# Mutating a helical minibinder against a SnoaL-like domain

The starting design was a 79-residue minibinder that laid two helices across the strands of its target, a SnoaL-like domain-containing protein from Actinomycetospora.

Target sequence: MSSSEAVAVARRLYEGFAARDTAAIGAMLHPEVRVYQAGDLPWAGTYEGPAGVGEFLRALLGHVDPRVEIVDLFAAGDAVVQIGRSRGKALATGRPFDASEVHVLRIRDGLVARFEAFVDVAAFRRALS

Starting binder: MEEELEKLADKLLDVLFKVLEVSDDSDLKIDIFKAFKEALNDPDYIDEFFEKIEKIEDKELLEEVKKYAKEFFELKKKQ

This is the structural model for those sequences.
């Protein structure tokens, strides 16, 4: 798979997330997909399989209403790196957050096989409190 | 050759992600990934990438990053 094809897969994933289009997201997932969210957050940890991605999204969107701003999106082999920001409000408090983030995706057979997420945990924790 | 490069990129990104998890310096974290992007696009920036990663405080993690980055960029130059 070319670097441009891998980046295109990642971009479509972010578009699906922005639209909250769970069917589009689901269609892009490798059967062995694995999500890892770093940090001490209510949606942290490891989620396996397409059902696990559903659990991740429910946990995340159950606490915050994030919008992703992509600053950089580039390939390194079949990996794609996103550098950006997550902006929005915490649902329980209504408090805003604006957190830096890095995502590392792995694309296998044209599908998202790994999604590793880092965020500025302090920014989120301030909003959640 | 392309498959080997992809394997090295995967390993390098695994160790760079560990830097994100253990470092509390937010600016360093982003700077390293931006420097990685620049070095991917232009070999003249490879030295700058190695200068940036020297700021990683965890000595064992730093050596692991240096090992995979050296192998990756050396193989990429042969491409």

On the binder's first helix, Leu13, Phe17 and Leu20 rested on a largely hydrophobic surface, while Asp10 and Asp14 paired with target arginines. The second helix added Phe33, Phe36, Lys37 and Leu40. Every structure and effect on binding described here was computed by a predictive model, and none was measured.

## Serine in place of Met1

This candidate ranked higher than the start and became the running best, so Ser1 was carried forward. Neither residue made a lasting contact with the target from this terminal loop, which leaves the gain unexplained.

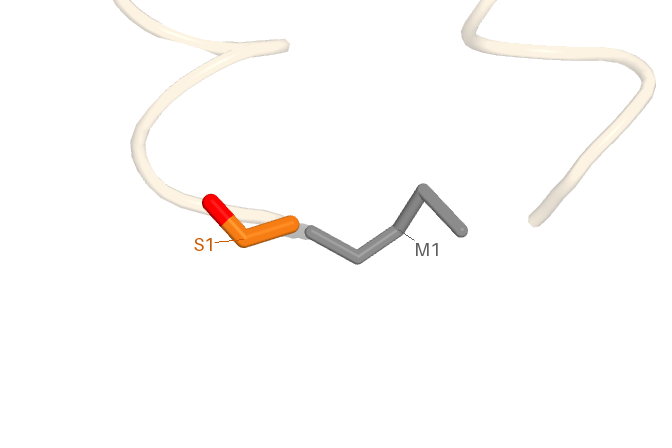
Serine in place of Met1, with no target residue near enough to draw; close-ups show the old side chain gray, the new one orange and target residues blue. The close-ups each come from a single predicted structure, whose polar contacts are dashed; the text counts only contacts that most of the models share.

## Tyrosine in place of Lys37

The modelled interface deteriorated sharply. On the second helix, lysine had lain against target Phe74 and formed a salt bridge with target Asp72. With tyrosine the binder could not be placed reliably, perhaps because a bulky, neutral ring could not replace that charge pair.

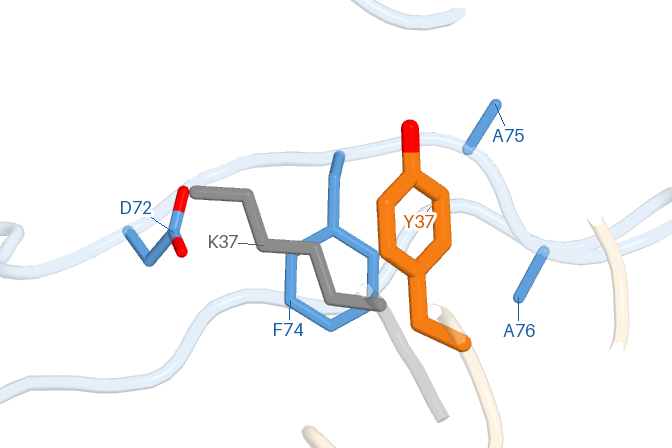
Tyrosine in place of Lys37, with target Asp72 and Phe74.

## Glutamine in place of Asp10

This mutation ranked far below the running best. Aspartate had formed salt bridges with target Arg106 and Arg114, whereas glutamine hydrogen-bonded to target Asp78 and Arg106. A neutral amide was probably a poor substitute for a negative charge beside two arginines.

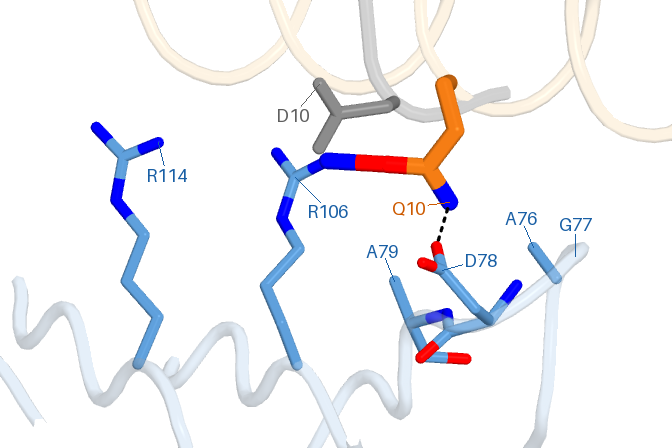
Glutamine in place of Asp10, with target Asp78, Arg106 and Arg114.

## Glutamine in place of Glu21

The result was expected to be a much weaker binder. From the first helix, glutamate had touched target Tyr36 and Ala38 and hydrogen-bonded to the tyrosine. Glutamine still leaned on that ring but lost the bond, suggesting that the carboxylate was the better acceptor in this arrangement.

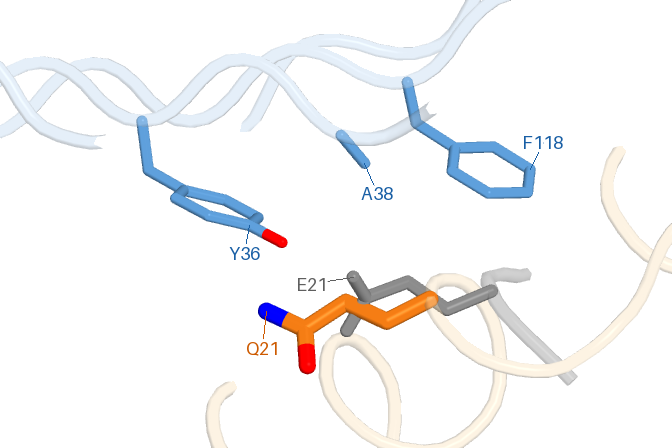
Glutamine in place of Glu21, with target Tyr36, Ala38 and Phe118.

## Arginine in place of Glu21

Arginine also ranked far lower. It found a salt bridge with target Glu116 and contact with target Phe118, but the binder shifted and its Asp10 lost both arginine partners. The new charge pair apparently did not repay the disruption.

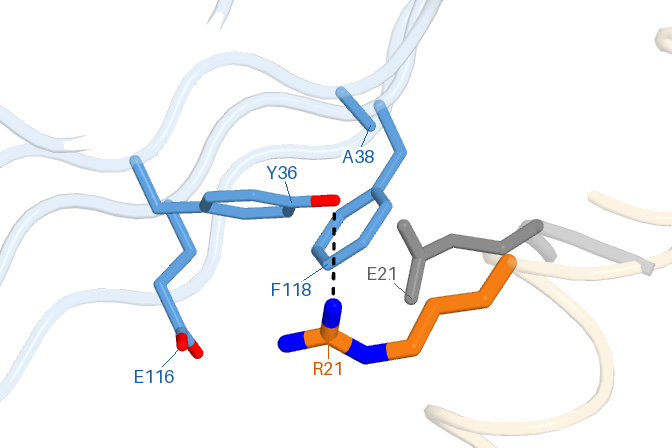
Arginine in place of Glu21, with target Tyr36, Glu116 and Phe118.

## Glutamine in place of Asp14

Predicted binding weakened greatly. Aspartate had sat near the like-charged target Glu116, but it had also bridged to target Arg106 and Arg114. Glutamine held no consistent contact, so the lost attraction likely outweighed any relief from repulsion.

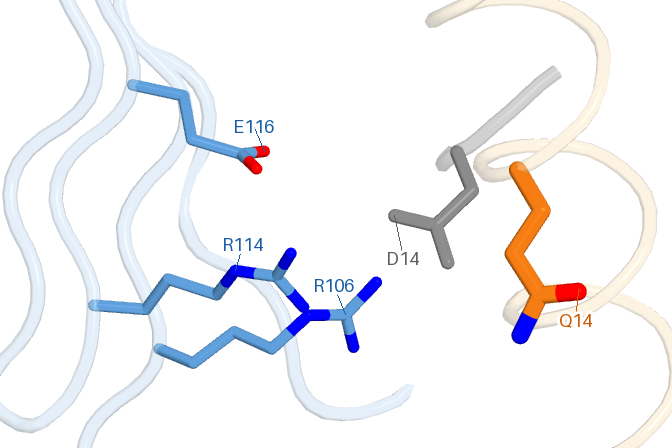
Glutamine in place of Asp14, with target Arg106, Arg114 and Glu116.

## Phenylalanine in place of Leu20

This candidate fell far down the ranking. Phenylalanine met the same target residues as leucine, Val102 and Phe118, while binder Leu13 came away from target Val81. The larger ring may have altered how the first helix sat without winning a new partner of its own.

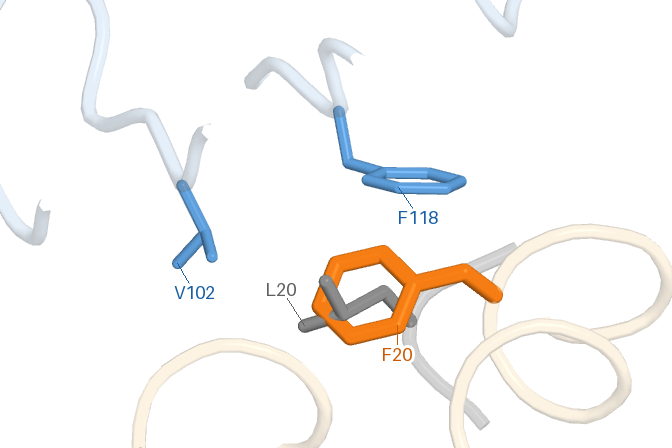
Phenylalanine in place of Leu20, with target Val102 and Phe118.

## Asparagine in place of Phe33

A large deterioration of the modelled interface followed. Phenylalanine had reached from the second helix onto target Val81, Ile83 and Val102, and asparagine yielded no dependable bound arrangement. A small polar group presumably covered this greasy patch poorly, with no hydrogen-bonding partner among those side chains.

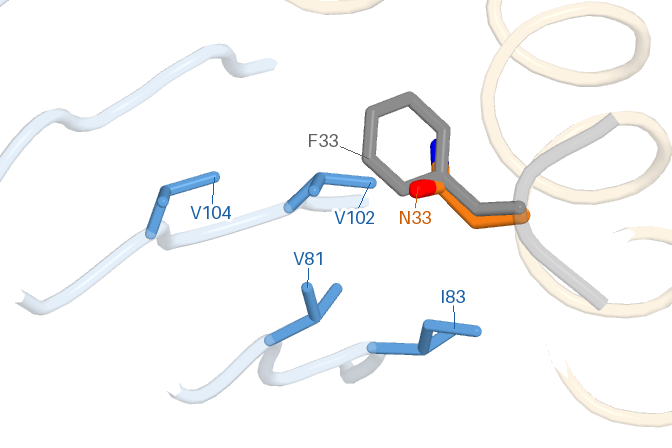
Asparagine in place of Phe33, with target Val81, Ile83 and Val102.

## Asparagine in place of Asp10

The candidate ranked lower than the running best. Asparagine hydrogen-bonded to target Asp78, including its backbone, instead of pairing with the two arginines. Since asparagine is nearly the same size as aspartate, the missing charge was the likely cause.

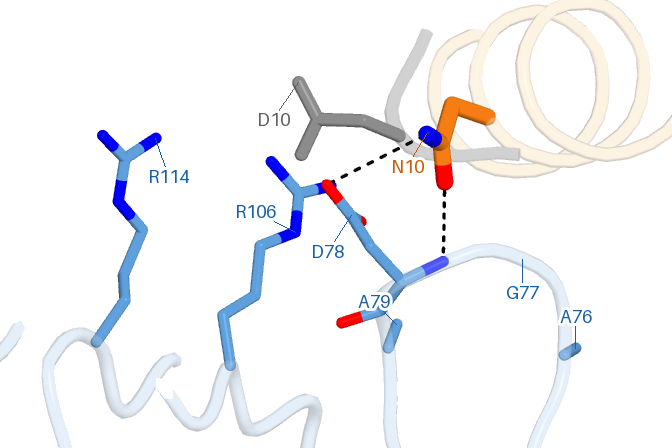
Asparagine in place of Asp10, with target Asp78, Arg106 and Arg114.

## Aspartate in place of Lys34

This charge reversal was expected to give a weaker binder. Lysine, on the second helix, had only grazed target Ile83, but aspartate brought a negative charge close to target Asp72. Repulsion plausibly made even this peripheral position costly.

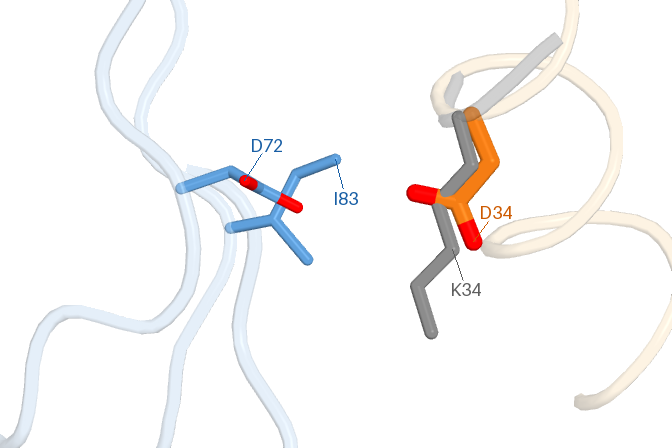
Aspartate in place of Lys34, with target Asp72 and Ile83.

## Isoleucine in place of Phe33

The modelled interface deteriorated, though less than with asparagine. Isoleucine kept target Ile83 and Val102 and traded target Val81 for Phe74. Together, the two mutations suggested that hydrophobicity mattered here and that the broad ring covered the patch best.

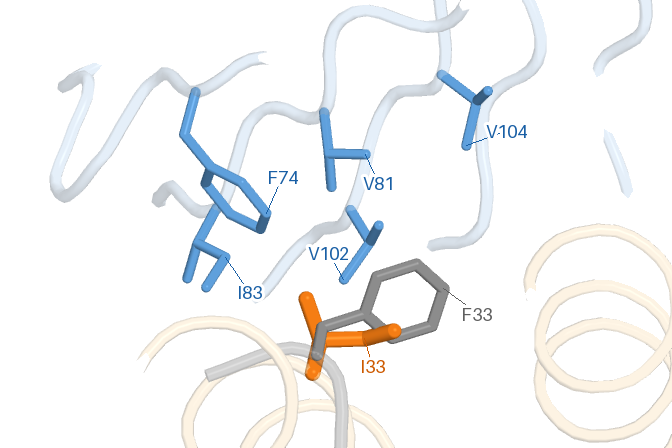
Isoleucine in place of Phe33, with target Phe74, Val81, Ile83 and Val102.

## Histidine in place of Phe17

Histidine ranked much lower. Phenylalanine had spread from the first helix across target Tyr36, Ala38, Glu116, Ala117 and Phe118, and only the last contact survived. The more polar ring probably suited the hydrophobic surroundings less well.

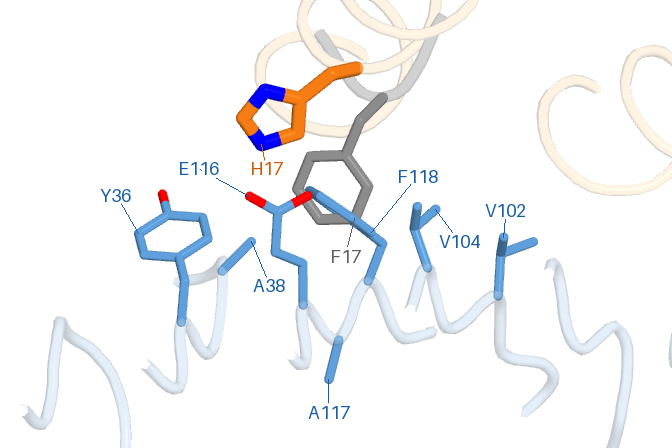
Histidine in place of Phe17, with target Tyr36, Ala38, Glu116 and Phe118.

## Serine in place of Asp10

Much weaker binding was predicted. Serine merely brushed target Asp78 and Arg106, apparently too short to replace the salt bridges with useful hydrogen bonds. Like both amides, it removed the charge and fell behind aspartate.

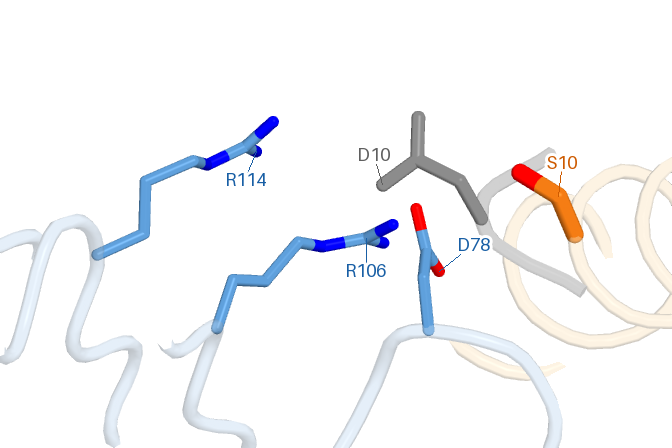
Serine in place of Asp10, with target Asp78, Arg106 and Arg114.

## Phenylalanine in place of Lys29

This mutation ranked below the running best. Lysine had extended from the second helix to rest on target Phe118, while phenylalanine found no stable partner. Lysine's flexible hydrocarbon stem may have reached where a rigid ring could not.

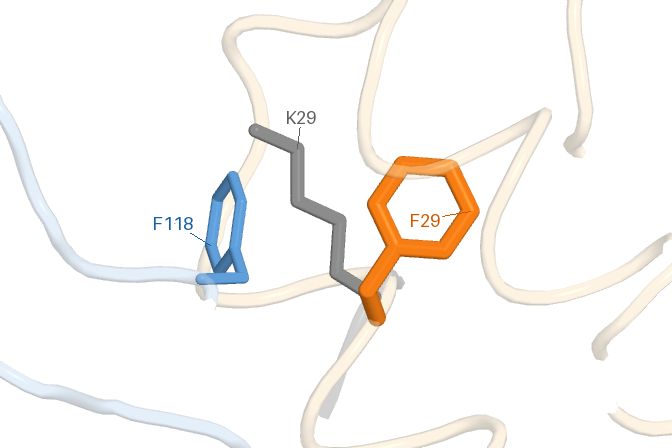
Phenylalanine in place of Lys29, with target Phe118.

## Isoleucine in place of Phe17

The modelled interface improved greatly, and this candidate became the running best, carrying Ile17 along with Ser1. Isoleucine gave up most of the ring's partners, kept target Phe118 and picked up target Val104. Elsewhere, binder Asp10 met target Gly77 and hydrogen-bonded to the backbone of target Asp78, and binder Ser26 reached target Asp120.

A compact, branched hydrophobe may have let the helix settle better onto the sheet. Histidine's result argued that shrinking the side chain was not enough by itself. Binder Asp10 also lost its salt bridge to target Arg114 here, as in several lower-ranked candidates, so that loss alone could not account for their results.

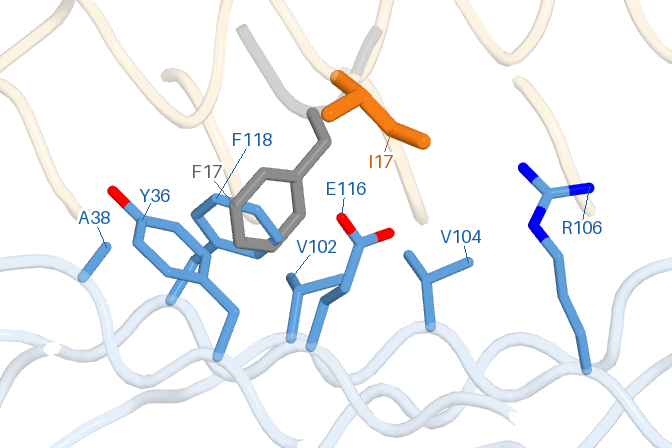
Isoleucine in place of Phe17, with target Tyr36, Val104 and Phe118.

## Alanine in place of Ser26

The ranking was essentially unchanged, and the running best kept its serine. Both residues sat against target Asp120 from the second helix, suggesting that the hydroxyl added little.

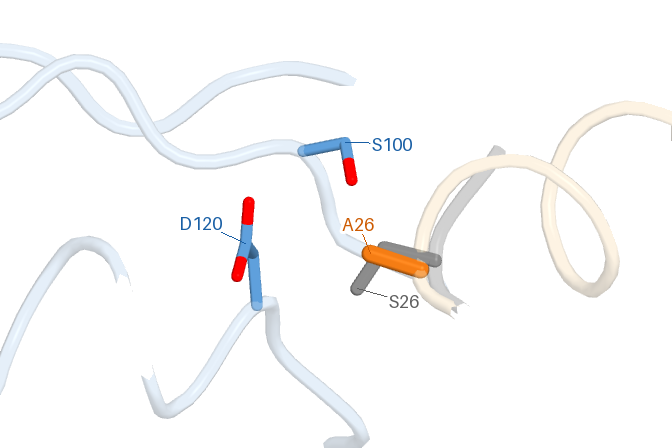
Alanine in place of Ser26, with target Ser100 and Asp120.

## The final design

The best design overall had serine in place of Met1 and isoleucine in place of Phe17. It ranked far higher than the start, and its interface was predicted with confidence.

Final binder: SEEELEKLADKLLDVLIKVLEVSDDSDLKIDIFKAFKEALNDPDYIDEFFEKIEKIEDKELLEEVKKYAKEFFELKKKQ

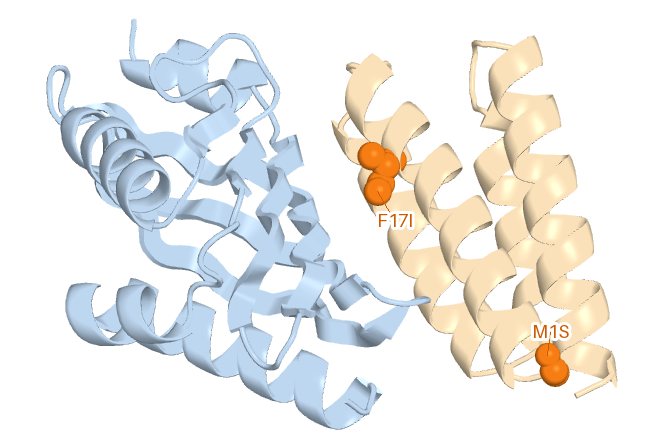
The whole final complex, with the target pale blue, the binder pale orange and the side chains of binder Ser1 and Ile17 as orange spheres.

## What this target wants from a binder

The predictions favored a hydrophobic core with each side chain sized to its site. On the binder's first helix, that meant aliphatic Ile17 and Leu20 over target Val102, Val104 and Phe118. On the second, it meant aromatic Phe33 over target Val81, Ile83 and Val102. Binder Leu13, Phe36 and Leu40 completed this surface but were never varied.

Around the core, the predictions favored acids at binder positions 10, 14 and 21 and lysines at 29, 34 and 37. In the final model, binder Asp14 paired with target Arg106, and binder Lys37 with target Asp72. These positions were all tested before Ile17 arrived, and the contacts of binder Asp10 and Glu21 changed with it, so their preferences are less certain in the final design.

The changes to avoid, on this modelled evidence, were neutralizing or reversing those acids, putting polar residues at binder positions 17 or 33, placing an acid beside target Asp72, and introducing aromatic rings at binder positions 20, 29 or 37.